# Side-chain replacements in a minibinder against glucokinase

The target is glucokinase: MALTIGVDVGGTKIAYGVVDEHGAIIERGLRHSPAGSPEKMALTIADAVTELAARHSVEAVGIGAAGFVDETRSVIRFAPNLAWREEPLREKVGELVGLPIVVENDANAMAWGEYRFGAGRGESHVLCVTVGTGIGGGIVLGGELYRGRWGMGAEFGHMQAVPGGRACGCGNEGCWERYASGSALLMEARNNAQADPEGAAHLLRLGGGSAEGVQGEHVTEAARQGDRAALAAFESLARWLAQGLADMAAVLDPGCFIIGGGVSGAADLFVDRVREEFAARLTGRGHRPLAEIRVAEMGPSAGLVGAADLARLR

The starting minibinder is: MIDNLSPESQEYFRQMSRKFFGEDIDDDQRINKLIDELPDEKADEVYRFVNENSPELVELLSR

Computed backbone of the complex, before any changes:
Amino acid sequence: MALTIGVDVGGTKIAYGVVDEHGAIIERGLRHSPAGSPEKMALTIADAVTELAARHSVEAVGIGAAGFVDETRSVIRFAPNLAWREEPLREKVGELVGLPIVVENDANAMAWGEYRFGAGRGESHVLCVTVGTGIGGGIVLGGELYRGRWGMGAEFGHMQAVPGGRACGCGNEGCWERYASGSALLMEARNNAQADPEGAAHLLRLGGGSAEGVQGEHVTEAARQGDRAALAAFESLARWLAQGLADMAAVLDPGCFIIGGGVSGAADLFVDRVREEFAARLTGRGHRPLAEIRVAEMGPSAGLVGAADLARLR
Amino acid sequence: MIDNLSPESQEYFRQMSRKFFGEDIDDDQRINKLIDELPDEKADEVYRFVNENSPELVELLSR
Repeated sequence: MALTIGVDVGGTKIAYGVVDEHGAIIERGLRHSPAGSPEKMALTIADAVTELAARHSVEAVGIGAAGFVDETRSVIRFAPNLAWREEPLREKVGELVGLPIVVENDANAMAWGEYRFGAGRGESHVLCVTVGTGIGGGIVLGGELYRGRWGMGAEFGHMQAVPGGRACGCGNEGCWERYASGSALLMEARNNAQADPEGAAHLLRLGGGSAEGVQGEHVTEAARQGDRAALAAFESLARWLAQGLADMAAVLDPGCFIIGGGVSGAADLFVDRVREEFAARLTGRGHRPLAEIRVAEMGPSAGLVGAADLARLR
Repeated sequence: MIDNLSPESQEYFRQMSRKFFGEDIDDDQRINKLIDELPDEKADEVYRFVNENSPELVELLSR
């Protein structure tokens, strides 16, 4: 009954849709992101919203954005892949469309979608961990999206897992994402193939004869065929994931974790091991309930649906 | 891969592939990469084609 629009703004495309109060997408579309122009971006978003609002009675708009959003859900302070610098996106789009606007970080919107309509159902304390090129996610505490003092919460991919460890693109050393991401999985697979080429026959064949030619989909395929180097890479991923989850559980004590992102398509290769390693690493083990470790259910729609739902709750 | 789409949406995917890229491509990840490399106006043409013809393609290319 209460319809809202969700807009998921990425570096190359904008996904948008009308969403009902149950998380069902009524109508959706795609637009190209004019990544270099904040002005064209606001106009593109407004045009997409206006298109849907002409066909549906909508109450508000939620915009999930790949950037750092301020504590008021209004301004994008910085976006690495878009020309947003202190961009007052809420106000700009609101003036163009005449509807209430909420702006939220894309990973937070995704986490909210999973919490409300996906794998997080039945829990009030949920940490969504997206495993892709890096590690992102969102935190729900007591049924509320945790945003931090300045809107910068839930950057747990940059927790320092290894002091003095691998260099991170953020400028630090040893960030968790350098060990527990899809990029880290690929790096481990390539290193394993170099160290034990005999155990990496499938992986090297898929990579065109060299470790350097190996890509992420090759690691998953080789592991399914029993490749020891690929399987060892997934074992490493599981142990590093479990360490970060145990650290967050020591701080936040959630009811569940949700594993999402591109690597979650291979969840059967590592999630049971994550559960085992998590249980073994958790402070207070044997004397406290274990958080469940669940696999994301919403897929690429989570951000769009989550943004729409946040707008409903504005 | 487009195997999970309805036959109608598979045909729209092939029409899009031929119209905008000049070849039969059935790999959605490759198509997404090719769209990302297009000039802005051309990328918009592809998305308009998709929006007009198949909700399944919209969902597929949202990935």

All structures and binding effects here are computed rather than measured, and may be mistaken.

## Step 1: p.Asn32Arg and p.Asn51Leu

After these replacements, the binder is predicted to hold the target far more loosely than the baseline (the best design so far, here the starting sequence). Binder Asn32, in helix 2, hydrogen-bonds to target Lys13. Binder Asn51, in helix 3, rests against target Gly29 and hydrogen-bonds to the target's Leu30 backbone. The variant cannot be placed reliably, but arginine may repel the lysine, and leucine's side chain cannot hydrogen-bond. The baseline stands.

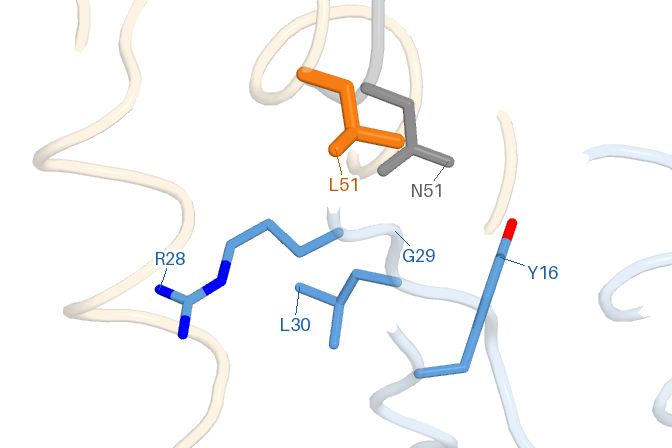
Replacement p.Asn51Leu, with the old side chain gray, the new one orange, and target Tyr16, Arg28, Gly29 and Leu30 blue. Dashes in these pictures mark polar contacts in a single prediction; some don't hold up in repeat predictions, and the text doesn't count them.

## Step 2: p.Glu59Asn and p.Ser62Arg

Given this pair, the variant is expected to fall far short of the baseline. In helix 4, binder Asn59 keeps glutamate's contact with target Arg28 and adds a hydrogen bond, but lacks its charge. Binder Ser62 only grazes the target, whereas Arg62 lies against target Ala15, Pro300 and Ser301, hydrogen-bonding to the last. It also approaches target Arg28, so repulsion may outweigh the added contacts.

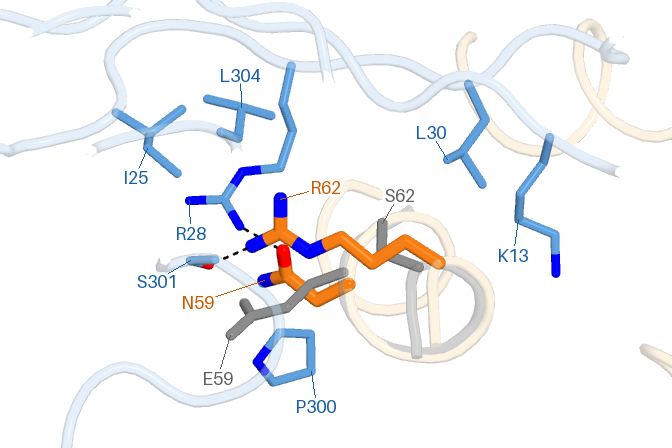
Replacements p.Ser62Arg and p.Glu59Asn with target Arg28, Pro300 and Ser301.

## Step 3: p.Asn51Asp and p.Ser62Asn

Following these changes, predicted binding is greatly reduced. No dependable model of the complex emerges. Unlike binder Asn51, aspartate has no side-chain hydrogen-bond donor, which could cost the bond to the target's Leu30 backbone. The larger side chain at binder position 62 may also contribute.

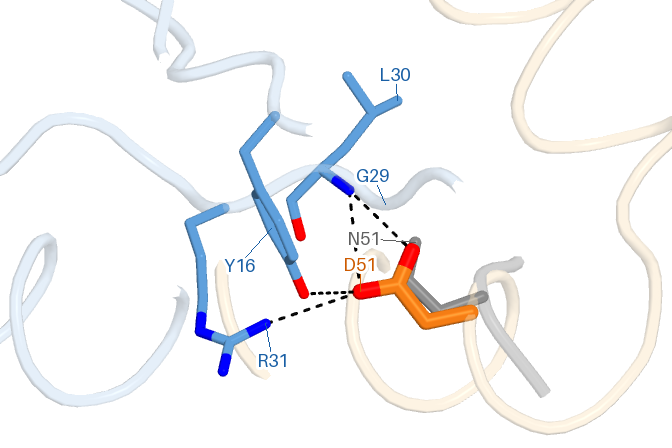
Replacement p.Asn51Asp with target Gly29, Leu30 and Arg31.

## Step 4: p.Tyr47Met and p.Asn51Gln

After these replacements, the modelled hold is far looser than the baseline's. Binder Tyr47, in helix 3, spreads across target strand residues Lys13, Leu30, Arg31 and His32. Methionine lacks that flat ring, and glutamine extends the neighboring amide by a carbon. Either could spoil the fit, although the variant's placement is too uncertain to tell.

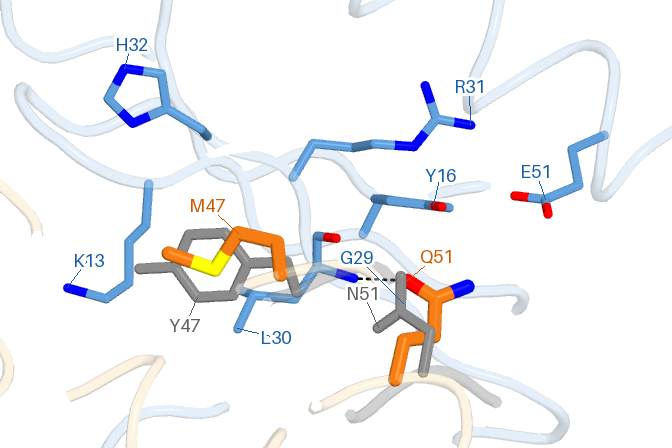
Replacements p.Tyr47Met and p.Asn51Gln with target Lys13 and Gly29 through His32.

## Step 5: p.Glu59Asp and p.Leu61Arg

Given these changes, the variant is expected to bind far less well than the baseline. Its contacts cannot be assigned with confidence. The shorter aspartate may miss target Arg28. Binder Leu61 hydrogen-bonds through its backbone to target Lys13, so arginine here could bring like charges together.

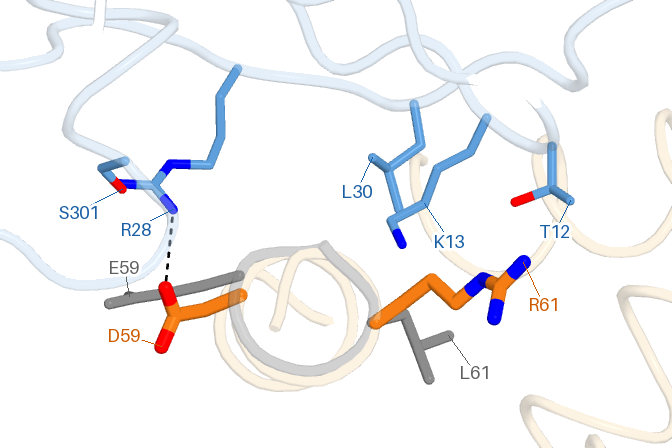
Replacements p.Leu61Arg and p.Glu59Asp with target Lys13, Arg28 and Leu30.

## Step 6: p.Glu59Gln and p.Ser62Leu

Following this pair, computed binding is reduced. Binder Gln59 hydrogen-bonds to target Arg28 and Ser301, while binder Leu62 settles against target Leu30 and Pro300, which serine only brushes. These gains may not repay the loss of a negative charge beside the target's arginine.

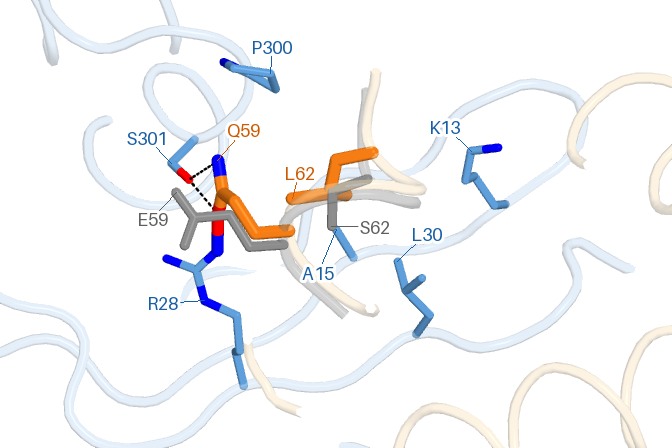
Replacements p.Ser62Leu and p.Glu59Gln with target Arg28, Leu30, Pro300 and Ser301.

## Step 7: p.Asn32Phe and p.Asp44Glu

After these replacements, the binder is predicted to hold on more loosely than the baseline. Binder Phe32 gives up the bond to target Lys13 and finds no lasting partner. In helix 3, binder Glu44 touches target His32 but loses aspartate's hydrogen bond to that residue's backbone, perhaps through its extra length. Binder Asp36 also loses its bond to target Thr12.

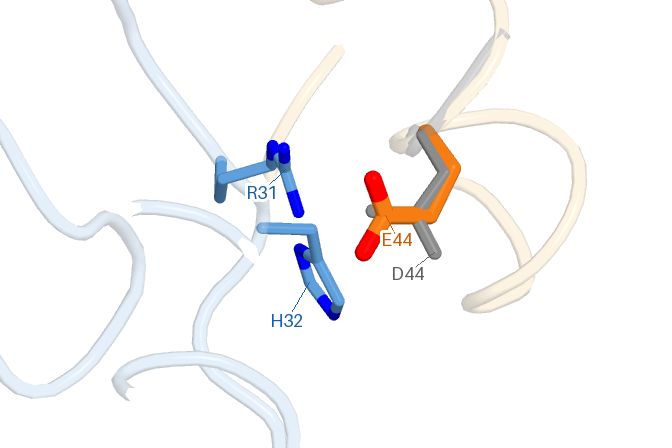
Replacement p.Asp44Glu with target Arg31 and His32.

## Step 8: p.Tyr47Asp and p.Glu59Val

Given this pair, the variant is expected to fall short of the baseline, still the starting design. Binder Asp47 touches target Arg31 and hydrogen-bonds to target His32, but lacks tyrosine's reach to target Lys13 and Leu30. Binder Val59 stays against target Arg28.

Binder Asp36 and Asp40 gain salt bridges to target Lys13 and Lys40, respectively. However, Asp36 loses its bond to target Thr12, and target His32 loses its packing with binder Asp40 and its backbone bond to binder Asp44. The new polar contacts apparently do not cover the losses.

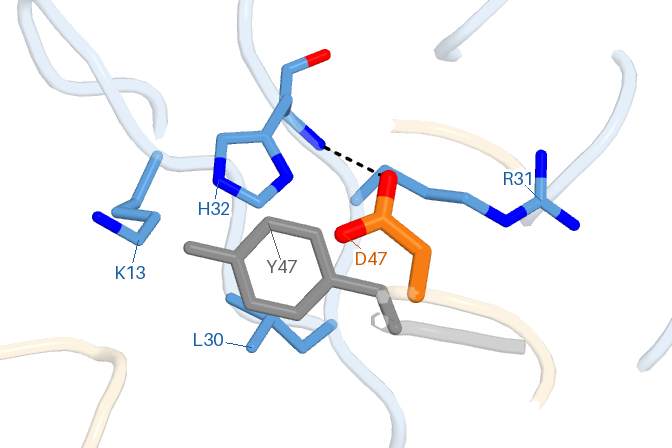
Replacement p.Tyr47Asp with target Lys13, Leu30, Arg31 and His32.

## Step 9: p.Asp44Asn and p.Ser62Ala

Following these changes, predicted binding is enhanced, and both enter the baseline. Binder Asn44 preserves the bond to the target's His32 backbone and now also nestles against that residue. Binder Ala62, like serine, only skims the target. A neutral amide of unchanged length may suit this backbone, and removing a hydroxyl may ease the shedding of water, but the effects cannot be separated.

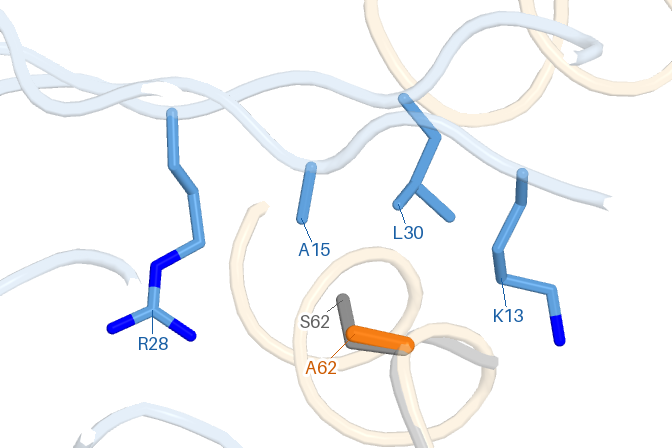
Replacement p.Ser62Ala with target Lys13, Ala15, Arg28 and Leu30.

## Step 10: p.Asp40Glu and p.Ala62Phe

After these replacements, the binder is predicted to hold on about as tightly as the baseline, and neither is kept. In helix 3, binder Glu40 stays against target His32 but trades a hydrogen bond to it for a salt bridge with target Lys40. Binder Phe62 meets target Ala15, Arg28, Leu30, Pro300 and Leu304, while binder Arg63 loses contact with that proline. A bulky group thus fits here, without evident net benefit.

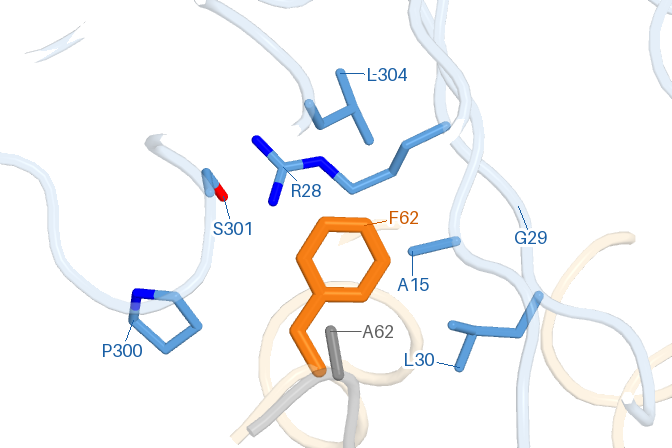
Replacement p.Ala62Phe with target Ala15, Arg28, Leu30, Pro300 and Leu304.

## Step 11: p.Gln29Lys and p.Asp40Glu

Given this pair, the variant is expected to surpass the baseline, and both are carried forward. Binder Glu40 again pairs with target Lys40, and binder Asp36 gains a salt bridge to target Lys13. In helix 2, binder Lys29 just reaches target Glu217, where glutamine has no stable contact. Better charge matching is a plausible cause, though step 10 cautions against crediting Glu40 alone.

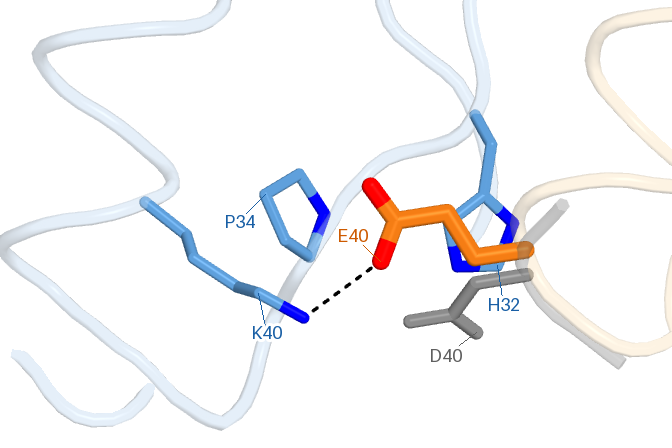
Replacement p.Asp40Glu with target His32, Pro34 and Lys40.

## Step 12: p.Glu37Ala and p.Arg63Gln

Following these changes, computed binding is essentially unaltered, and the baseline stays. Binder position 37 has no persistent target contact with either side chain. At the binder's tail, Gln63 only brushes target Lys13 and Pro300, suggesting that arginine's packing against the proline matters little.

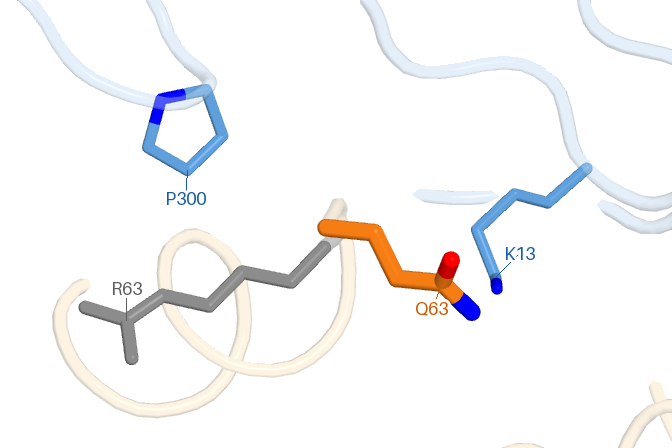
Replacement p.Arg63Gln with target Lys13 and Pro300.

## Step 13: p.Lys29Arg and p.Tyr47His

After these replacements, the modelled hold is far looser than the baseline's. Binder His47 still covers target Leu30, Arg31 and His32 but no longer meets target Lys13. Binder Arg29 loses the faint contact with target Glu217. The smaller ring may span the strands less well, although either change could be responsible.

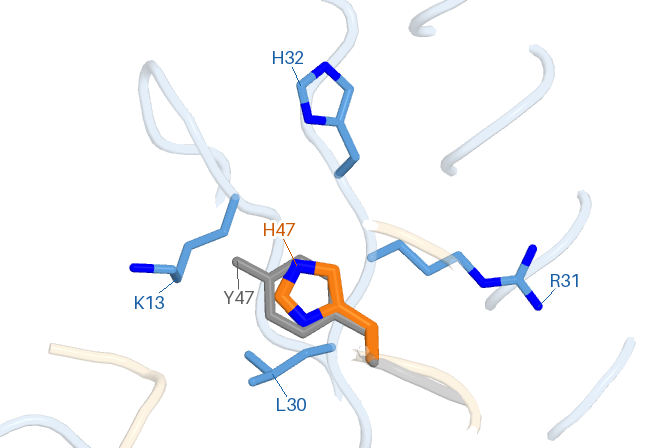
Replacement p.Tyr47His with target Lys13, Leu30, Arg31 and His32.

## Step 14: p.Glu45Ala and p.Arg63Gln

Given these changes, the variant is expected to roughly equal the baseline and is not adopted. Neither glutamate nor alanine at binder position 45 steadily engages the target. This time binder Gln63 retains arginine's contact with target Pro300, again suggesting a tolerant tail.

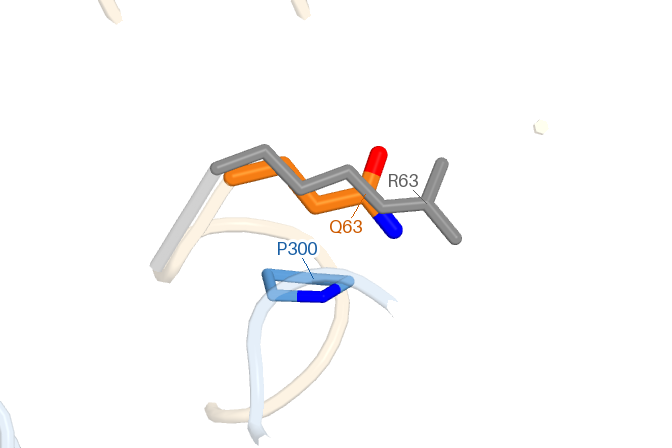
Replacement p.Arg63Gln with target Pro300.

## Step 15: p.Leu38Val and p.Glu40Gly

Following this pair, predicted binding is about the same, and the baseline remains. Binder loop position 38 has no lasting target contact before or after. Binder Gly40 scarcely reaches target His32 and forfeits the salt bridge to target Lys40, while binder Asp36 loses its bridge to target Lys13. The contacts do not explain why these losses cost so little.

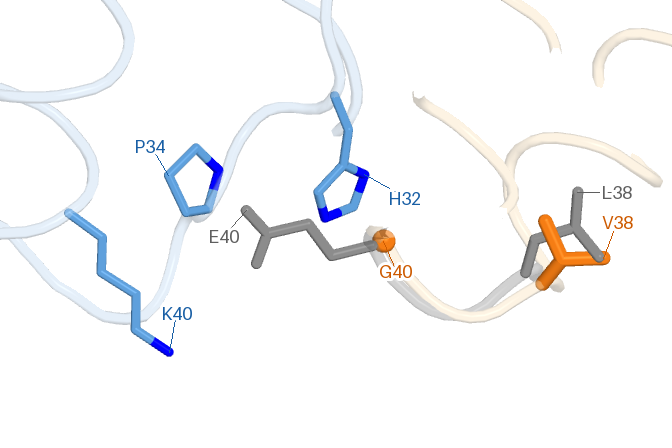
Replacements p.Glu40Gly and p.Leu38Val with target His32, Pro34 and Lys40.

## Step 16: p.Lys29Glu and p.Leu61Lys

After these replacements, the binder is predicted to hold on far more loosely than the baseline. Binder Glu29 puts a negative charge near target Glu217. Binder Lys61 keeps the backbone bond to target Lys13 and adds contact with target Leu30, but brings positive charge to a basic patch. Binder Asp36 loses its bonds to target Thr12 and Lys13, and binder Glu59 no longer rests on target Arg28. Repulsion at either site may unsettle the wider interface.

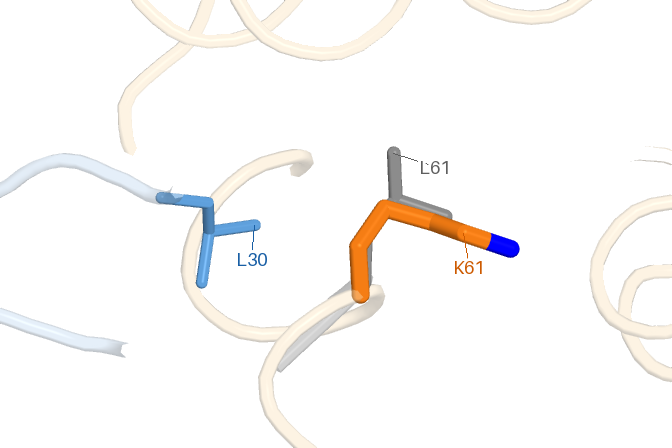
Replacement p.Leu61Lys with target Leu30.

## The design with p.Gln29Lys, p.Asp40Glu, p.Asp44Asn and p.Ser62Ala

The best design combines steps 9 and 11. Its interface is modelled with confidence, and it is predicted to bind far better than the start.

Its sequence is: MIDNLSPESQEYFRQMSRKFFGEDIDDDKRINKLIDELPEEKANEVYRFVNENSPELVELLAR

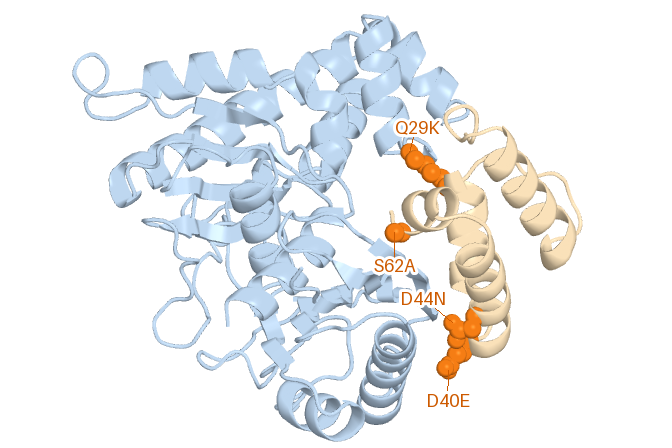
The whole complex, with the target pale blue, the binder pale orange and side chains that differ from the start as orange spheres.

## What glucokinase wants from a binder

The predictions favor helices laid across target Lys13 and the strand from Arg28 to His32. Because every replacement has a partner, preferences at single positions are inferences.

At the binder's center, they favor a broad aromatic Tyr47 flanked by short amides, Asn44 and Asn51, that hydrogen-bond to the target's backbone. Binder Ala43 and Val58, never varied, supply nonpolar packing, and Leu61 offers its backbone to target Lys13. Around this center they favor complementary charges: binder Asp36 by target Thr12 and Lys13, binder Glu59 by target Arg28, and possibly binder Lys29 near target Glu217. Binder Glu40 pairs with target Lys40 but appears dispensable. Binder position 62 accommodates alanine or phenylalanine, and positions 37, 38, 45 and 63 tolerate the changes tried.

The predictions disfavor adding positive charge near target Lys13 or Arg28, adding negative charge near target Glu217, and replacing binder Asn32, Tyr47, Asn51 or Glu59 with the residues tried, even where new contacts appear.